Researcher: The target is a TF-B3 domain-containing protein from Gossypium: MGGRGLVLVIQKTIFFSDINSTACRFSIPFSQVKTHDFLNEAEAKELDDKNPMQVWLLDPSMKGTSITLNKWVMGSSSLYVLTNTWNPIVKNNQLKKGDTVQLWSFRMNSLLCFALIKL

The starting antibody Fv, numbered sequentially along each chain, is: VH: EVQLVESGAEVKKPGSSVKVSCKASGYSFSSDLLHWVRQAPGQGLEWMGGIIPKLQIKYYAQKFQGRVTITADESTSTAYMELSSLRSEDTAVYYCARLYLDDEGDGPVWGQGTTVTVSS VL: QSALTQPASVSGSLGQSVTISCTGTSSDVGKSFRISWYQQHPGKAPNLMIYENSRFSGVSNRFSGSKSGNTASLTISGLQAEDEADYYCSSVNNSLKYVFGGGTKLTVL

Co-folded model of the target and the binder:
């Protein structure tokens, strides 16, 4: 269902919690997400089942890395998060509170990949 | 119908450059990743890099970093691969390919291949 | 050296089965070892046969893929003359770059 071609997932301002090294995650709140159609049915089910999913990310400098996608439910709200290898991306790209970024999804074969663009 | 049509065969001297074109039709050229793969005579497939034209996302194999440049012209739905400082071992067939896979769409599509011969 | 290792050649008789292996190193294949298999006849572009152990649409059920640890296998049963071709495995590494195996020439006897 989802995951064909380039999809804008979110445009957001970097929060304090996105650059907090202890948190080590990039948040994608459902209230700000442009579409959920970057996920296919199987992937959406994996995240709903609380199974972390290995995905790939091109950072603003176009360096690729693997990263973990998960879905967190916090009371009545939900978010996707990119975790695990997020802290090096913050450091290497000097991301700061107030930066505006876009997260795009795309596919290499069937693999879910993201590109993070710093505006 | 998705089609990738490549430019014609090239004969080049060592030290020069070659630029192969790949004209796409039948899909959203600007929003899909297009790859370049080469194959030397009697040898295996070798991925060179790829591009998503809309964002100018360009990604290269380490072996070719510094020698390959991949570009795209959205107005003509045409991608280009330029390989510089040619050597005899760069003699190969050069393919553009849309290697995108999903459960319900079309599978990979390859160009017909462009033969590049590097000889003195 | 390729990050994905395949035997250079395999052979089998008509009607028999053959298996082609594709082995990655743990340092090269990352946390998710996902393999695609391509068939290539002389003078033609590669054709996708298997992705992540699933047959691509229209591919004969004589072709099957499997994976155990860092090794993937393509099995071709009921060998036919038209199966004589080169076979490549491919994956995406942890740096988000495609890799191909060195290729395996299948000879049908």
């Amino acid at each position: 269902m989802g995951g064909r071609g380039l999809v804008l997932v979110i445009q957001k301002t970097i929060f304090f919690s996105d650059i907090n090294s202890t948190a080590c995650r990039f948040s994608i709140p459902f209230s700000q997400v442009k579409t959920h159609d970057f996920l296919n049915e199987a992937e959406a089910k994996e995240l709903d089942d609380k199974n972390p999913m290995q995905v790939w990310l091109l950072d603003p400098s176009m360096k690729g890395t693997s990263i973990t996608l998960n879905k967190w439910v916090m009371g009545s709200s939900s978010l996707y998060v990119l975790t695990n290898t997020w802290n090096p991306i913050v450091k290497n790209n000097q991301l700061k509170k107030g930066d505006t970024v876009q997260l795009w999804s795309f596919r290499m074969n069937s693999l879910l990949c993201f590109a993070l663009i710093k505006l | 119908e998705v089609q990738l049509v490549e430019s014609g065969a090239e004969v080049k001297k060592p030290g020069s450059s070659v630029k192969v074109s790949c004209k796409a039709s039948g899909y959203s050229f600007s929003s899909d990743l297009l790859h370049w793969v080469r194959q030397a005579p009697g040898q295996g497939l070798e991925w060179m890099g790829g591009i998503i034209p809309k964002l100018q996302i360009k990604y290269y194999a380490q072996k070719f970093q510094g020698r390959v440049t991949i570009t795209a012209d959205e107005s003509t739905s045409t991608a280009y691969m330029e390989l510089s400082s040619l050597r005899s071992e760069d003699t190969a067939v050069y393919y553009c390919a849309r290697l995108y896979l999903d459960d319900e769409g079309d599978g990979p599509v390859w160009g017909q291949g462009t033969t590049v011969t590097v000889s003195s | 050296q390729s990050a994905l290792t395949q035997p250079a050649s395999v052979s089998g008789s008509l009607g028999q089965s053959v298996t082609i292996s594709c082995t990655g190193t743990s340092s090269d294949v990352g946390k998710s070892f996902r393999i695609s298999w391509y068939q290539q006849h002389p003078g033609k572009a590669p054709n996708l046969m298997i992705y992540e152990n699933s047959r691509f649409s229209g591919v004969s059920n004589r072709f099957s893929g499997s994976k155990s640890g860092n090794t993937a296998s393509l099995t071709i049963s009921g060998l036919q003359a038209e199966d004589e071709a080169d076979y490549y495995c491919s994956s995406v590494n942890n740096s988000l770059k495609y890799v191909f195996g060195g290729g395996t020439k299948l000879t049908v006897l």

Modeller: The structures here are computed rather than measured, so every binding effect is a prediction.

Researcher: Is heavy-chain p.Ile52Trp/p.Glu104Met predicted to retain less affinity than the starting template?

Modeller: Yes, it retains less. Trp52 adds target Leu58 to its packing against Leu6 and Phe106, and Met104 settles against target Met1. However, heavy-chain Leu101 and light-chain Tyr98 both lose interactions with target Asn109, which may outweigh the added packing.

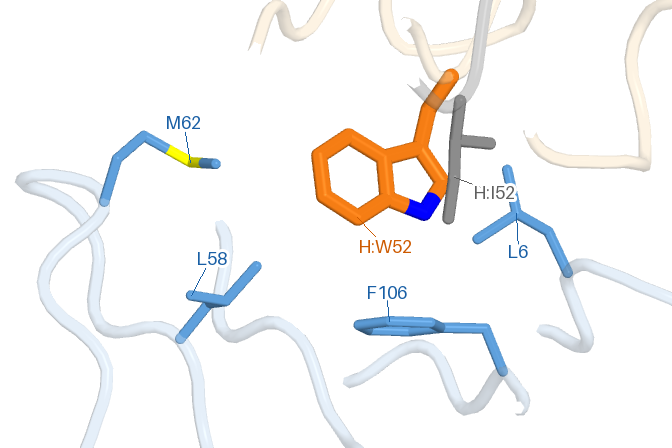
Heavy-chain p.Ile52Trp beside target Leu6, Leu58 and Phe106, with the old side chain gray, the new orange and target residues blue. Throughout, dashed lines are the polar contacts of just the one model drawn; the description keeps to bonds found in a majority of the models.

Researcher: Would light-chain p.Ser95Asn likely compromise the binder's hold?

Modeller: Unlikely; the predicted hold stays about the same. Either small polar residue only grazes target Gly64. The template stands.

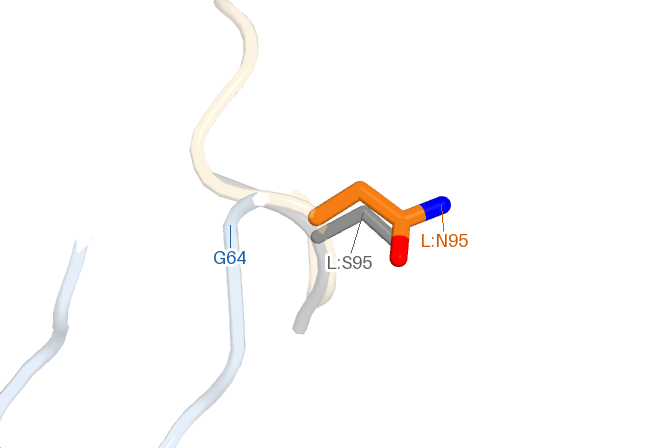
Light-chain p.Ser95Asn beside target Gly64.

Researcher: Does heavy-chain p.Tyr100Asp/p.Leu101Val with light-chain p.Leu96Val bring stronger predicted binding?

Modeller: Yes, and this becomes the template. Asp100 keeps contact with target Arg4 and Arg107, whose charge may suit an acid, and hydrogen-bonds to the Ser110 backbone. Val101 withdraws from target Asn109. Val96 keeps target Trp56 and Leu58 but trades Met108 and Cys113 for Gly64 and Thr65. No single mutation can take the credit.

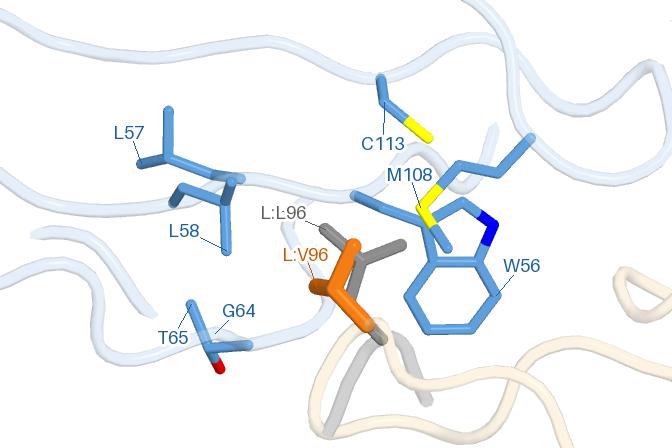
Light-chain p.Leu96Val among target Trp56, Leu58, Gly64, Thr65 and Met108.

Researcher: Does light-chain p.Asn94Ser retain less predicted affinity than this new template?

Modeller: No, about the same, so the template stays. Asn94 hydrogen-bonds to target Gln54 and the Ser66 backbone, whereas the shorter serine only brushes that surface. Those bonds appear dispensable here.

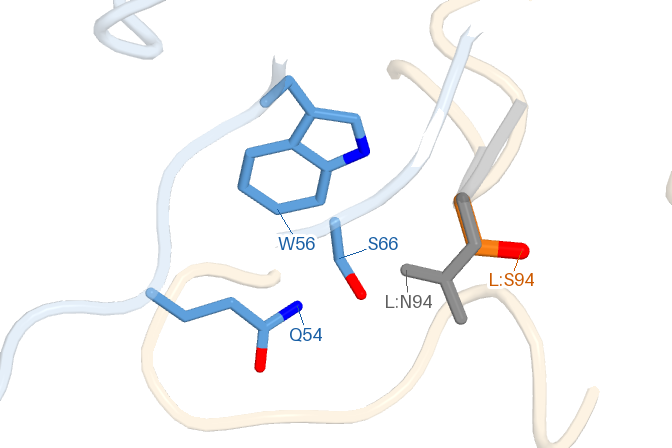
Light-chain p.Asn94Ser beside target Gln54, Trp56 and Ser66.

Researcher: Would heavy-chain p.Asp102Gly be expected to loosen the hold?

Modeller: No, it is predicted to change little, and the template is kept. Glycine gives up the salt bridge to target Arg4, but heavy-chain Asp106 forms one instead, possibly compensating.

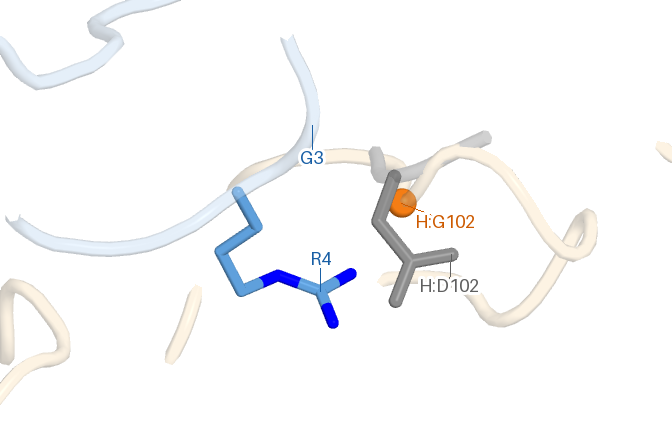
Heavy-chain p.Asp102Gly beside target Gly3 and Arg4.

Researcher: Does heavy-chain p.Asp102Glu with light-chain p.Arg34Lys/p.Val96Leu strengthen modelled binding?

Modeller: No; it roughly matches the template, which remains. Glu102 preserves the salt bridge to target Arg4, Lys34 largely lets go of target Asn109 and Leu111, and Leu96 regains target Met108 and Cys113. The effects may cancel, or each may be small.

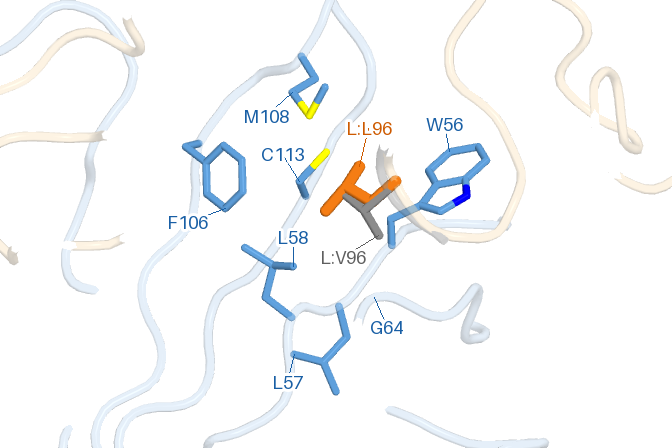
Light-chain p.Val96Leu among target Trp56, Leu58, Met108 and Cys113.

Researcher: Does heavy-chain p.Asp32Glu/p.His35Trp/p.Asp102Trp leave less computed affinity?

Modeller: No, about as much, and nothing carries forward. Glu32 forms a salt bridge with target Arg4, and Trp35 packs against target Met108, which histidine only skims. Trp102 exchanges its predecessor's salt bridge for broader packing along target Arg4, Gly5 and Arg107. Hydrogen bonds lost from heavy-chain Asp100 and light-chain Asn94 may offset the extra aromatic contact.

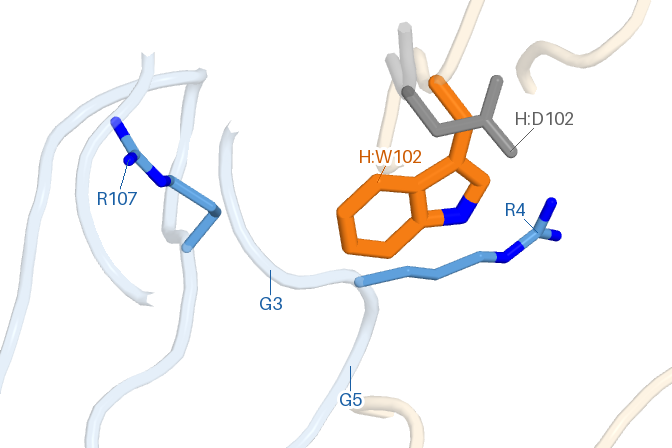
Heavy-chain p.Asp102Trp beside target Arg4, Gly5 and Arg107.

Researcher: Would heavy-chain p.Val101Asp/p.Asp103Arg with light-chain p.Asn94Met likely compromise the hold?

Modeller: Unlikely; the predicted hold is similar, leaving the template in place. Asp101 gains a hydrogen bond to target Ser110 as heavy-chain Asp100 loses its own, and Arg103 stays peripheral. Met94 drops the bond to target Gln54 but keeps the backbone pairing with Ser66, which needs no polar side chain.

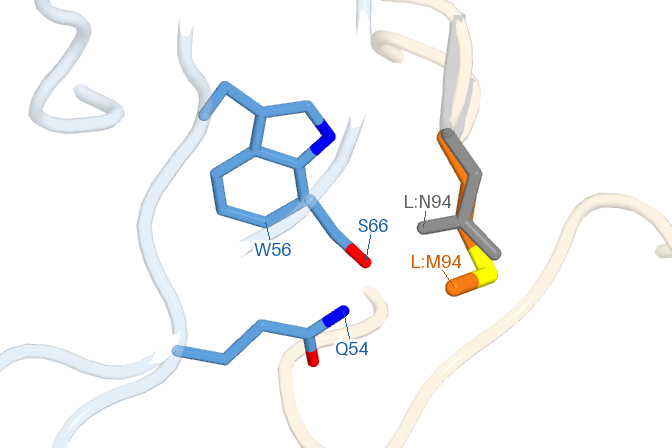
Light-chain p.Asn94Met beside target Gln54, Trp56 and Ser66.

Researcher: Does heavy-chain p.Asp100Ser/p.Val101Leu with light-chain p.Arg34Gly produce stronger predicted binding?

Modeller: No, it weakens. None of the new residues touches the target steadily. The grip of Asp100 on target Arg4, Arg107 and Ser110 goes, as does that of Arg34 on target Asn109 and Leu111. Shortening both side chains plausibly leaves this stretch undersupported, though the mutations cannot be separated.

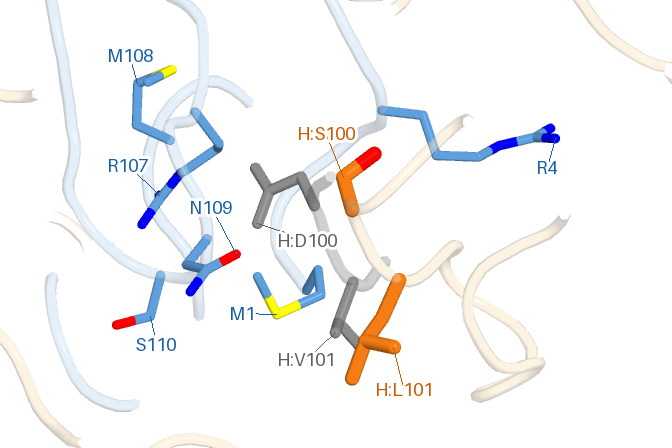
Heavy-chain p.Asp100Ser/p.Val101Leu near target Arg4, Arg107, Asn109 and Ser110.

Researcher: Is heavy-chain p.Lys58Leu with light-chain p.Ser95Thr expected to retain less affinity?

Modeller: No, roughly the same, so the template is unchanged. Before and after, heavy-chain position 58 only skims target Met62, and light-chain position 95 only skims target Gly64 and Thr65. Both seem too peripheral to matter much.

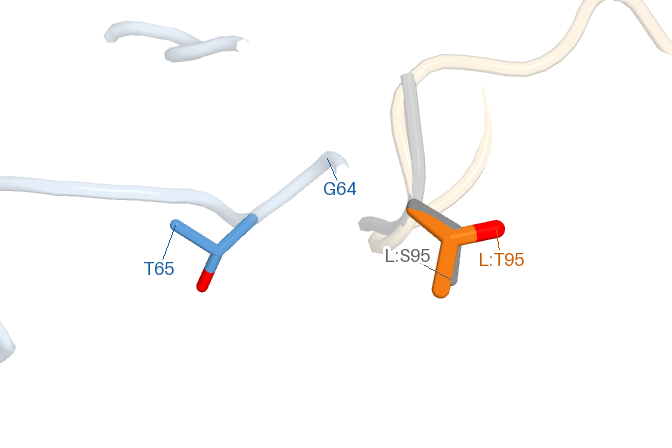
Light-chain p.Ser95Thr beside target Gly64 and Thr65.

Researcher: Would heavy-chain p.Asp32Met/p.Asp100Tyr likely compromise the hold?

Modeller: Unlikely; the predicted hold tightens, making this the template. Met32 loses aspartate's contact with target Arg4, while Tyr100 replaces hydrogen bonds with packing against target Gly5, Arg107 and Asn109. Heavy-chain Leu99 and light-chain Tyr38 gain hydrogen bonds to target Asn109, which may help. Swaps in both directions between tyrosine and aspartate accompany gains, so the preference at heavy-chain position 100 may depend on its neighbours.

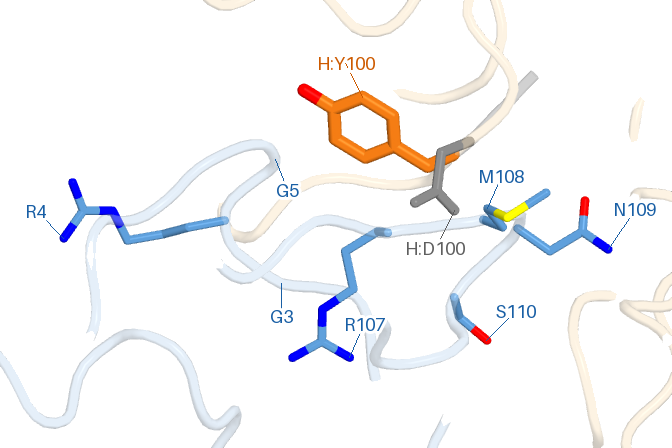
Heavy-chain p.Asp100Tyr among target Arg4, Gly5, Arg107 and Asn109.

Researcher: Does heavy-chain p.Tyr59Val with light-chain p.Lys31Arg/p.Val92Lys bring about stronger modelled binding?

Modeller: No, it weakens greatly, and the variant cannot be placed reliably on the target. In the template, Tyr59 rests against target Leu58, Lys31 hydrogen-bonds with target Gln54, and Val92 nestles among target Trp56, Met108 and Leu111. Burying a charged lysine in that hydrophobic patch is a plausible cause, but the other mutations may contribute.

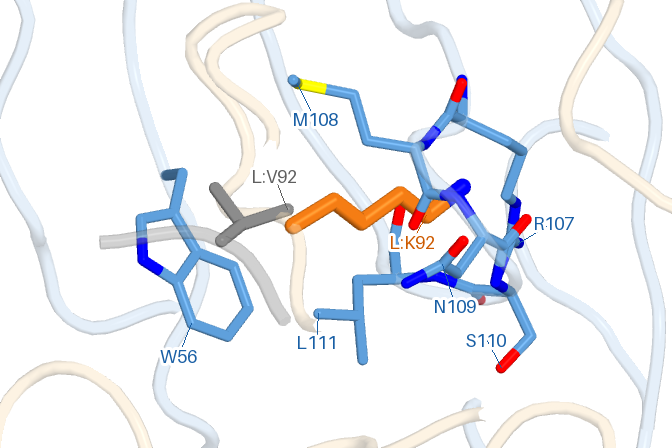
Light-chain p.Val92Lys, laid onto the template's pose, near target Trp56, Met108 and Leu111.

Researcher: Does heavy-chain p.Ser31Met with light-chain p.Tyr98Arg retain less predicted affinity?

Modeller: No, about the same, and neither mutation is kept. Met31 gains packing and a backbone hydrogen bond with target Leu6, while Arg98 gives up tyrosine's close contact with target Met108 and Asn109. The gain may balance the loss.

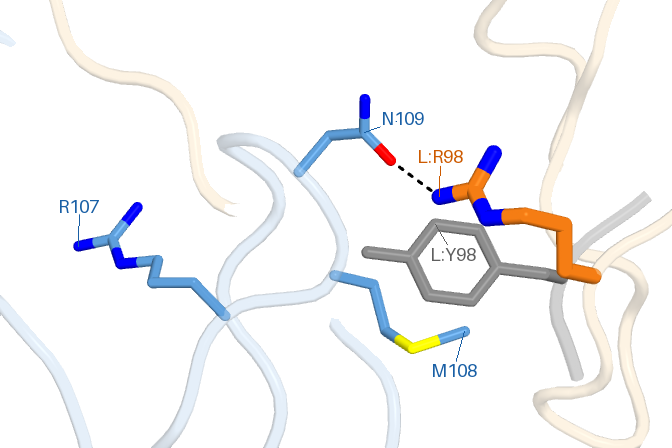
Light-chain p.Tyr98Arg beside target Arg107, Met108 and Asn109.

Researcher: Would heavy-chain p.Leu33Met be expected to loosen the hold?

Modeller: No, it is predicted to tighten, and this becomes the template. Both residues lie against target Phe106, so direct contact does not explain the gain. Flexible methionine may let its neighbours settle: heavy-chain His35 now packs against target Met108, and heavy-chain Ser31 and Tyr59 hydrogen-bond to the target backbone at Leu6 and Gly64, respectively.

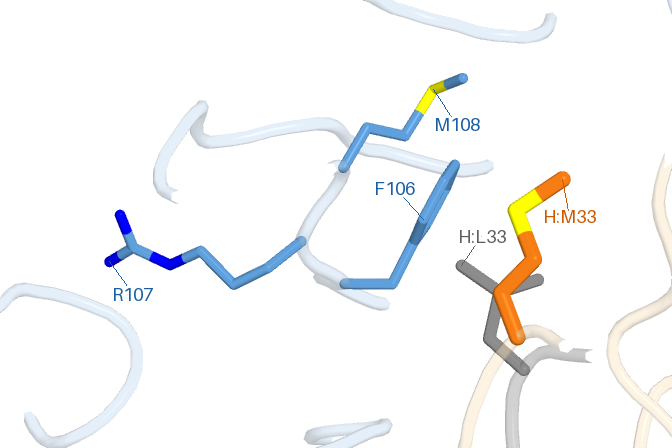
Heavy-chain p.Leu33Met beside target Phe106, Arg107 and Met108.

Researcher: Does light-chain p.Val92Leu/p.Asn94Ser give stronger predicted binding?

Modeller: No, it weakens. Leu92 keeps valine's hydrophobic partners but loses a backbone hydrogen bond to target Trp56, and Ser94 loses the bonds to target Ser66. Bonds to target Gln54, Gly64 and Asn109 also disappear elsewhere. Since p.Asn94Ser alone is neutral, leucine's extra bulk is the likelier cause, although that comparison involves an earlier template.

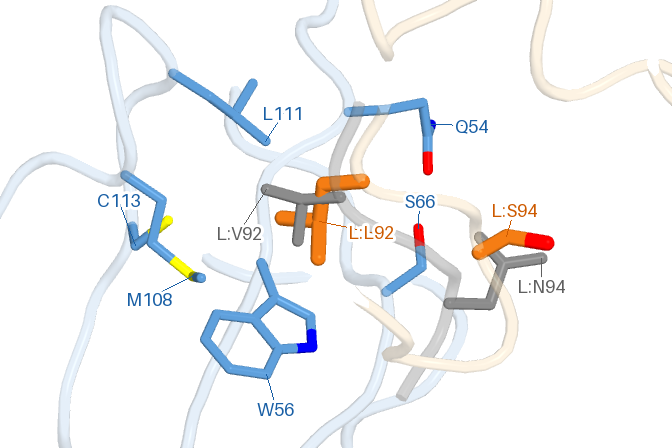
Light-chain p.Val92Leu/p.Asn94Ser near target Trp56, Ser66, Met108 and Leu111.

Researcher: Which design ranks highest overall?

Modeller: The one carrying heavy-chain p.Asp32Met/p.Leu33Met/p.Leu101Val and light-chain p.Leu96Val, with heavy-chain Tyr100 restored. It has a confidently modelled interface and is predicted to bind far better than the start: VH: EVQLVESGAEVKKPGSSVKVSCKASGYSFSSMMLHWVRQAPGQGLEWMGGIIPKLQIKYYAQKFQGRVTITADESTSTAYMELSSLRSEDTAVYYCARLYVDDEGDGPVWGQGTTVTVSS VL: QSALTQPASVSGSLGQSVTISCTGTSSDVGKSFRISWYQQHPGKAPNLMIYENSRFSGVSNRFSGSKSGNTASLTISGLQAEDEADYYCSSVNNSVKYVFGGGTKLTVL

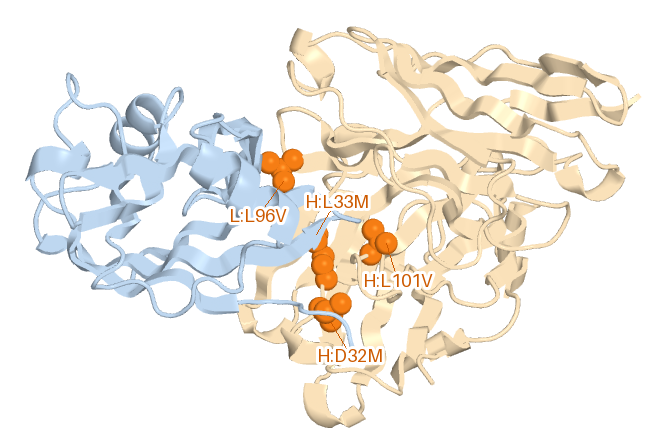
The final complex, with the target pale blue, the binder pale orange and side chains that differ from the start as orange spheres.

Researcher: What does this target want from a binder?

Modeller: The predictions favor closely fitted hydrophobic side chains surrounded by hydrogen bonds. Heavy-chain Met33, Ile52 and Leu55 cover the patch formed by target Leu6, Trp104 and Phe106, with Met33 the only gain isolated by a single mutation. Compact valines at light-chain positions 92 and 96 suit the surface around target Trp56. The target's Asn109 loop takes backbone bonds from heavy-chain Leu99 and Val101 and hydroxyl bonds from light-chain Ser36, Tyr38 and Tyr98, while heavy-chain Tyr100 lies against target Arg4 and Arg107.

Heavy-chain position 102 and light-chain position 95 tolerate variety, and extra contacts alone do not assure a gain. On the evidence of combined mutations, the predictions favor avoiding charge or added bulk at light-chain position 92, tryptophan at heavy-chain position 52, and trimming heavy-chain position 100 and light-chain Arg34 together.